Q: What is the target?

A: It is a Cys-tRNA(Pro)/Cys-tRNA(Cys) deacylase from Hoyosellaceae, or possibly one domain of it.

Q: Here are the sequences.

Target: MTSPHINVLRAVDATGVNVAIHDHELFESPIRSPQDFADALGYQLSRITKAVFLRSKSSGHYAVAVCAMDRKLDFAAIADGLHQSTRMEVASAEELDRVVGYPKNGVSPLGLPSDVAVVVDEALLAESTVLIGGGAAGVELELAPADLVWASGARVAQIGVTS

Starting minibinder, 79 residues: GVEELLEIVDDLQEIAMGIEDPEDSREFRYMLLDIQKLIVKHVGGKISEKELYRKVKEILDEMEEKFPEVMRRLRERRQ

Predicted starting complex, target first:
């Protein structure tokens, strides 16, 4: 049984949001992809999120951007939503490990260092609940998108585009 | 402009962590999310800056009525 990262659990506790924890190992069928996870829950792929760790090219500021799995991130919109005048790019695996300490396949918008900004795609607010990384591989949290914004301290912006 | 409103949203989120009553906390959180939704509408060209400020002011006035201590702390933080 895989547990969410302690920093994710601390963020949930500190903010009082209700979450359901989903351990991929507890499903009858193997979870090998986001689509497998959506199918196992009976949800559309739009409820499964991805979180990408980013860095500003000139300032070096870090951020996590969150959108639905069936959308593409608009990096210019992310920069605008974070009030950054400079281009954003995907941060390195070394930076992710050093700054955040979450595995690449378990990045969470919760429990991040205070100097890592969070931006959440506005489209997620249309869902009743969404699935976010638990800070550990193979575990995700389900919560209302309003609670995601609250628990992460996120800014909301239109950063995901349909493909 | 939008940057100032986003800073206000950030400050209010931090202060509102101190709201002890769960019902009050939930009410405040949704009011704050409504402000963020208005900002998104403006950035997307759906409402003017004048309309954004008018609607945000309505929400801030309601926050002042229902949560005067939170709004006092906001003013202190932003001095």
């Amino acid at each position: 049984m895989t547990s969410p990262h302690i920093n994710v659990l601390r963020a949930v506790d500190a903010t009082g949001v209700n979450v359901a924890i989903h351990d991929h190992e507890l499903f009858e069928s193997p979870i090998r992809s986001p689509q497998d996870f959506a199918d196992a829950l009976g949800y559309q792929l739009s409820r499964i999120t991805k979180a990408v760790f980013l860095r500003s090219k000139s300032s070096g500021h870090y951020a996590v951007a969150v959108c639905a799995m069936d959308r593409k991130l608009d990096f210019a919109a992310i920069a605008d939503g974070l009030h950054q005048s400079t281009r954003m790019e995907v941060a390195s695996a070394e930076e992710l490990d050093r700054v955040v300490g979450y595995p690449k396949n378990g990045v969470s918008p919760l429990g991040l260092p205070s100097d890592v900004a969070v931006v959440v795609d506005e489209a997620l607010l249309a869902e009743s609940t969404v699935l976010i990384g638990g800070g550990a591989a193979g575990v995700e949290l389900e919560l209302a998108p309003a609670d995601l914004v609250w628990a992460s301290g996120a800014r909301v912006a239109q950063i995901g585009v349909t493909s | 402009g939008v940057e100032e409103l986003l800073e206000i949203v950030d400050d209010l989120q931090e202060i509102a962590m101190g709201i002890e009553d769960p019902e009050d906390s939930r009410e405040f959180r949704y009011m704050l999310l409504d402000i963020q939704k208005l900002i998104v509408k403006h950035v997307g060209g759906k409402i003017s800056e004048k309309e954004l400020y008018r609607k945000v002011k309505e929400i801030l006035d309601e926050m002042e009525e229902k949560f005067p201590e939170v709004m006092r702390r906001l003013r202190e933080r932003r001095q």

Where does the binder sit?

A: Two of its helices lie across the target's helix around Trp150 and the strand around Val156, reaching Thr15, His83, Glu122 and Leu125 nearby. All structures and outcomes here are computed predictions, with nothing measured in a lab.

Q: Which binds more tightly, the L6E variant or the starting design?

A: The L6E variant, by a large predicted margin. In the binder's first helix, Leu6 rests against the target's Arg155. Glu6 keeps that contact and adds a salt bridge to the arginine and a hydrogen bond to the target's His83. A carboxylate seems better suited to these polar neighbours than a hydrocarbon. This variant becomes the baseline, the best design so far, on which the next trial builds.

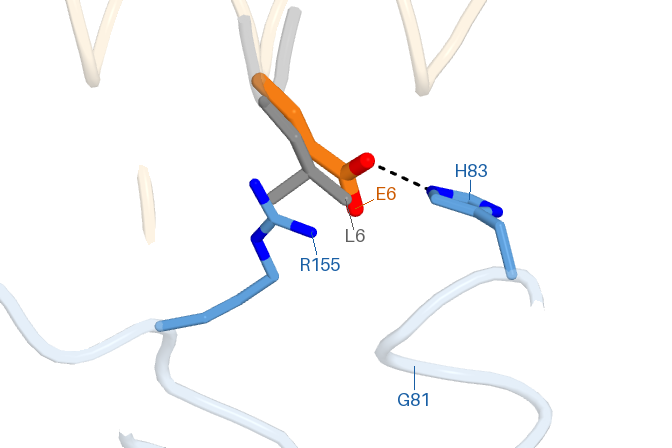
L6E beside target Gly81, His83 and Arg155, with the old side chain gray, the new one orange and the target's residues blue. Dashes in these pictures mark polar contacts in a single prediction; the text counts only contacts that most of the models share.

Q: Does Q13N leave binding better or worse than the baseline?

A: Worse, by prediction. Gln13, also in the first helix, lies against the target's Trp150, which the shorter asparagine hardly reaches. The binder's Met17 also loses contact with the target's Thr15. Since both side chains are amides, reach is the likely problem. Gln13 stays.

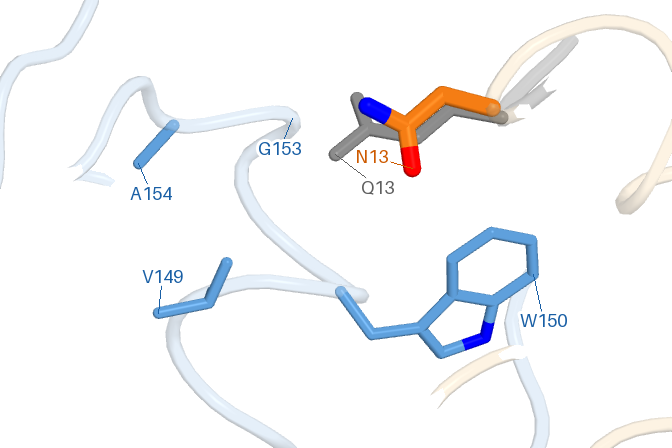
Q13N with target Val149, Trp150, Gly153 and Ala154.

Q: I'm thinking about A16G. Worth it?

A: Probably, yes: a large gain in binding is predicted. Ala16 in the first helix touches the target's Trp150, while glycine scarcely does. However, the binder's Phe28 and Leu32 now meet that ring, and its Arg29 gains a hydrogen bond to the backbone of the target's Thr15. Removing a methyl group may let the second helix settle around the tryptophan. The baseline becomes L6E/A16G.

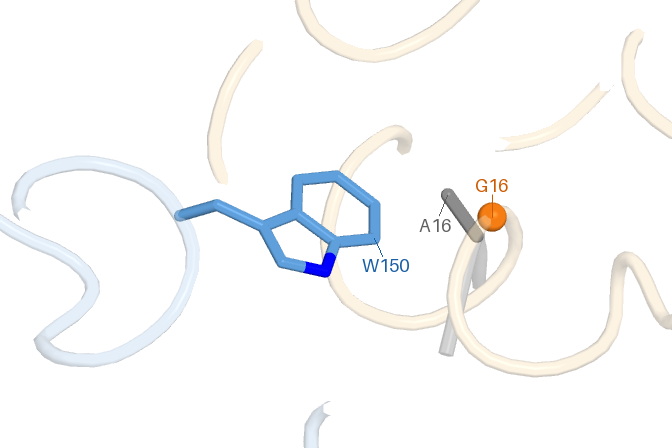
A16G beside target Trp150.

Q: Does Q13E weaken or strengthen the binder's grip?

A: It greatly weakens the predicted grip. In this baseline, Gln13 both touches the target's Trp150 and hydrogen-bonds to its backbone. Glutamate only grazes that region, and the binder's Arg29 and Leu32 lose their new contacts. Its charged side chain cannot donate a hydrogen bond, so it probably sits poorly beside backbone carbonyls. The replacement is dropped.

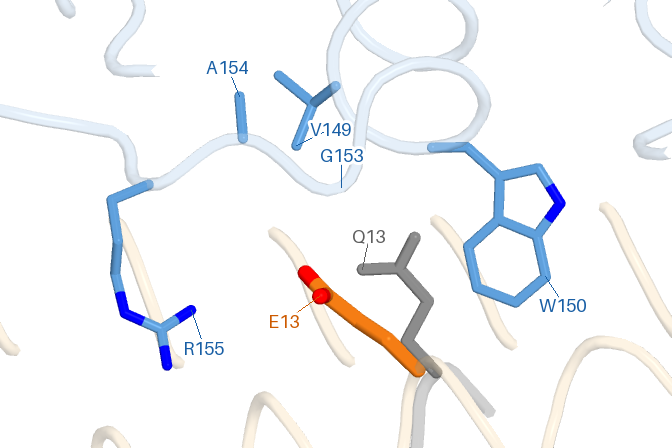
Q13E near target Trp150, Gly153 and Ala154.

Q: Compare S25V with the baseline: which holds the target more tightly?

A: The baseline is expected to, so Ser25 stays. This serine in the second helix only brushes the target's Trp150. Valine makes fuller contact, but the binder's Arg29 loses its hydrogen bond to the target's Thr15. The branched side chain may disturb how its neighbours fit around the ring.

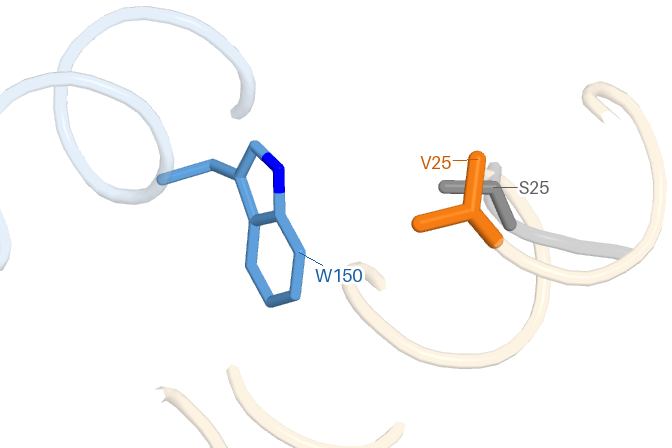
S25V beside target Trp150.

Q: Tell me whether Q13Y makes binding better or worse.

A: Neither; predicted binding is about equal. Tyrosine keeps glutamine's interactions with the target's Trp150 and adds packing and a backbone hydrogen bond at the target's Gly153. Meanwhile, the binder's Leu32 leaves the tryptophan and its Arg29 loses the bond to the target's Thr15. Gains and losses may cancel, and the baseline stands.

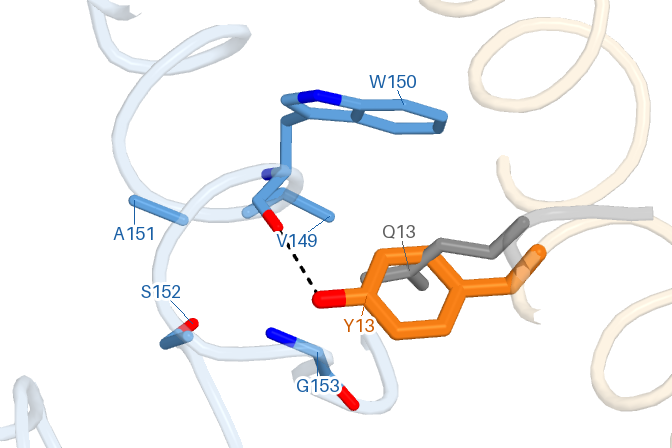
Q13Y with the target stretch from Val149 to Gly153.

Q: Is V40M worth making?

A: Probably not; binding is predicted to fall sharply. Val40, in the second helix, nestles against the target's Glu122, Val156 and Gln158. Methionine trades Gln158 for Ala157. The binder's Gln36 loses its packing and backbone hydrogen bond at Val156, and its Leu33 parts from the target's Val149. The longer side chain may lever the helix away, so valine stays.

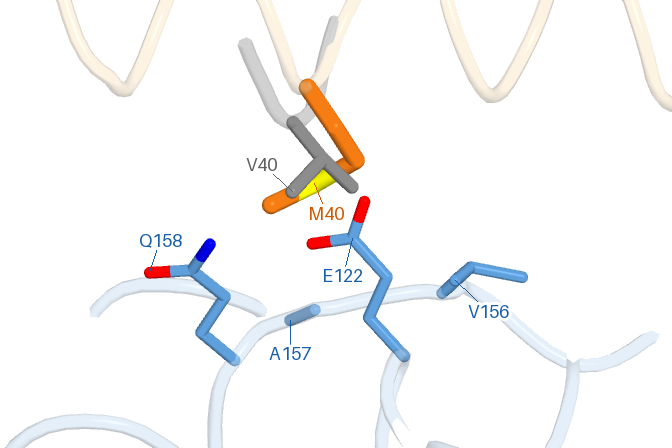
V40M among target Glu122, Val156, Ala157 and Gln158.

Q: Would L33D loosen or tighten the hold?

A: It loosens the modelled hold severely. Leu33, in the second helix, covers a hydrophobic patch formed by the target's Leu125, Ala146 and Val149. With aspartate, the binder cannot be placed reliably, so its new contacts are unknown. Burying a charge on that patch is probably costly. Leucine is retained.

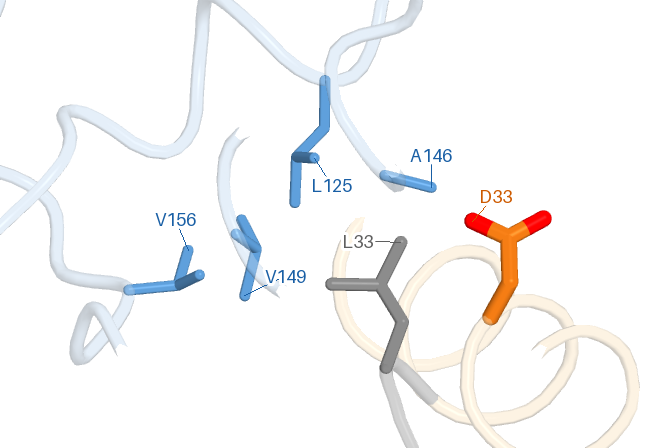
L33D with target Leu125, Ala146, Val149 and Val156.

Q: Which is the tighter binder, L32Q or the baseline?

A: The baseline, by a wide predicted margin, and it carries on unchanged. Glutamine still touches the target's Trp150, as Leu32 does, while the binder's Arg29 loses its bond to the target's Thr15. A polar amide is plausibly a poor substitute for leucine against the ring.

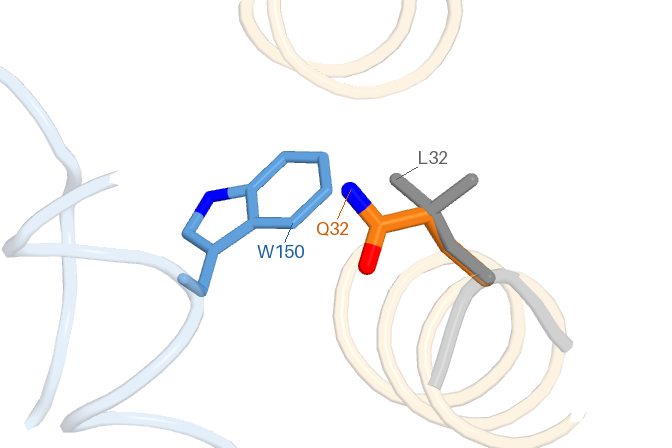
L32Q beside target Trp150.

Q: Is binding better or worse with F28L?

A: Neither; it is computed to be about the same. The smaller leucine gives up most of Phe28's contact with the target's Trp150, and the binder's Glu6 loses its salt bridge to the target's Arg155. Neither interaction appears essential here, which cautions against crediting the L6E gain to that bridge alone. Phe28 stays.

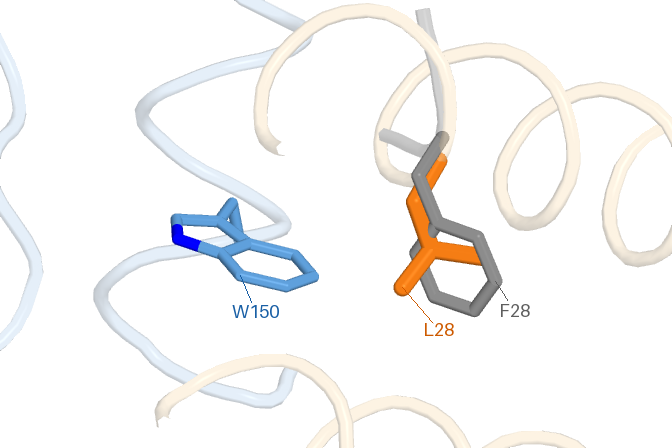
F28L beside target Trp150.

Q: What about L32F? Is it worthwhile?

A: Probably not, as a large drop in binding is expected. Both leucine and phenylalanine lie against the target's Trp150, so the contacts do not explain it. Together with L32Q, this suggests that the position needs leucine's shape as well as its hydrophobicity. The baseline keeps Leu32.

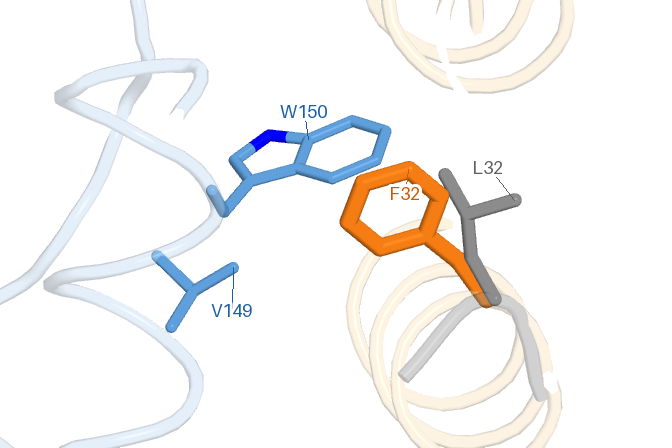
L32F with target Val149 and Trp150.

Q: Does R29M weaken or strengthen the grip?

A: It weakens it in the prediction. From the second helix, Arg29 forms a salt bridge with the target's Asp147, bonds to its Thr15 backbone and leans on its Trp150. Methionine touches Trp150 and nearby Ala146 but makes neither polar interaction, and the binder's Leu32 slips off the ring. Losing the charge may be the cause. Arginine stays.

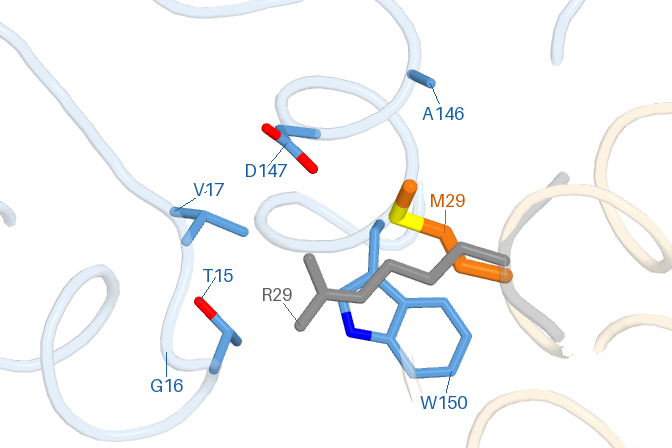
R29M near target Thr15, Ala146, Asp147 and Trp150.

Q: Between Q13H and the baseline, which binds more tightly?

A: The Q13H variant is predicted to. Histidine preserves glutamine's packing and backbone hydrogen bond at the target's Trp150 and also touches its Gly153. Unlike tyrosine, it costs no contacts elsewhere, perhaps because its smaller ring fits without displacing neighbours. The baseline becomes L6E/Q13H/A16G.

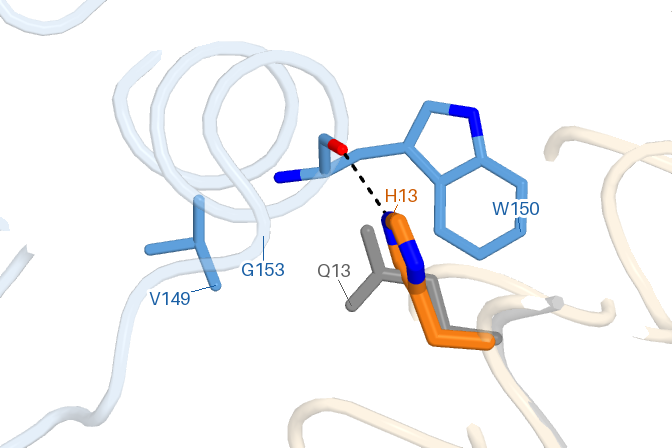
Q13H with target Val149, Trp150 and Gly153.

Q: Tell me whether R29K leaves binding better or worse than that baseline.

A: Neither; modelled binding is about level. Lysine keeps arginine's salt bridge to the target's Asp147 and contact with its Trp150, but lacks the bond to its Thr15. Set beside R29M, this suggests that the positive charge matters more than that hydrogen bond, whose loss alone is unlikely to explain earlier declines. Arg29 remains.

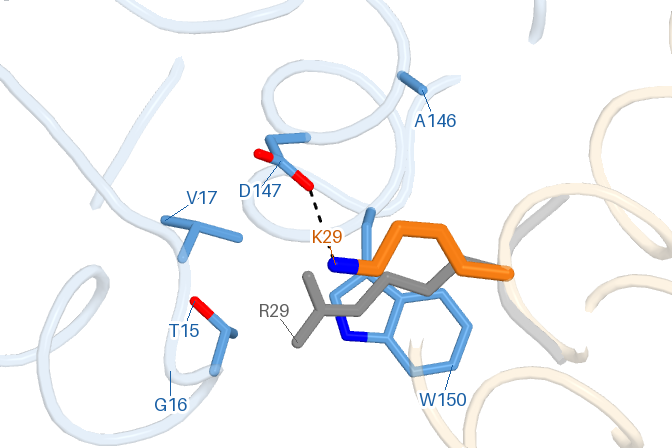
R29K near target Thr15, Ala146, Asp147 and Trp150.

Q: I'm considering V40Y. Worth it?

A: Probably not; predicted binding falls steeply. Tyrosine keeps valine's contacts with the target's Glu122 and Val156 but loses Gln158. As with methionine, the binder's Gln36 no longer touches or hydrogen-bonds to Val156, again suggesting too little room for a large side chain. Val40 stays.

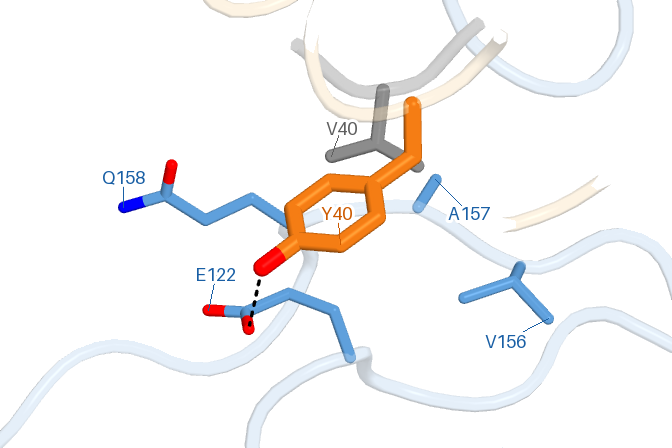
V40Y among target Glu122, Val156, Ala157 and Gln158.

Q: Is the grip weaker or stronger with V2I?

A: Neither; the expected grip is essentially unchanged. At the start of the first helix, valine and isoleucine alike only skim the target's His83. The binder's Glu3 gains a hydrogen bond to that histidine without evident benefit, so the replacement is not kept.

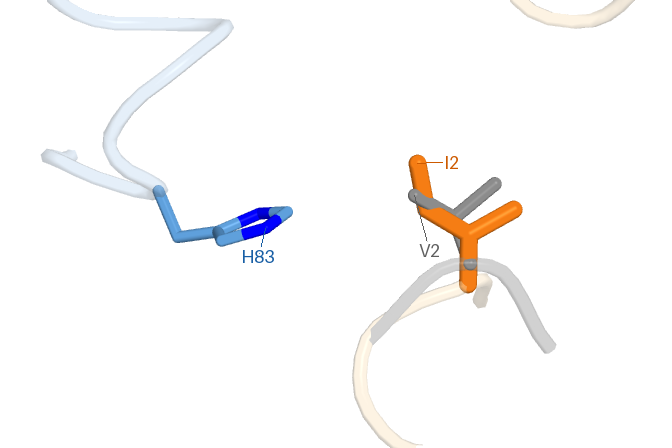
V2I beside target His83.

Q: Which design comes out best overall?

A: L6E/Q13H/A16G, which is predicted to bind far better than the start and has a confidently modelled interface.

Its sequence: GVEELEEIVDDLHEIGMGIEDPEDSREFRYMLLDIQKLIVKHVGGKISEKELYRKVKEILDEMEEKFPEVMRRLRERRQ

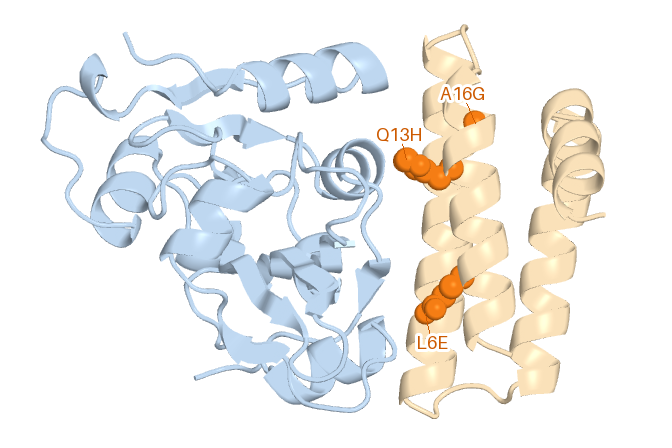
The whole final complex, with the target pale blue, the binder pale orange and the L6E/Q13H/A16G replacements as orange spheres.

Q: What does this target want from a binder?

A: The predictions favor a close fit around the target's Trp150. On the binder, that means glycine at 16, apparently to leave room, leucine at 32 against the ring, and histidine at 13 to hydrogen-bond to the backbone. Leu33 covers the neighbouring hydrophobic patch, while a compact Val40 seems to let Gln36 reach the target's strand.

Around that core, they favor complementary polar groups: the binder's Glu6 faces the target's His83 and Arg155, and arginine or lysine at binder position 29 pairs with the target's Asp147. The binder's Asp10 also pairs with Arg155, though no trial tests it.

They disfavor bulk at binder position 40, aspartate at 33, glutamine or phenylalanine at 32, uncharged methionine at 29, valine at 25, and asparagine or glutamate at 13. Positions 2 and 28 tolerate the hydrophobic replacements tried, with no predicted gain.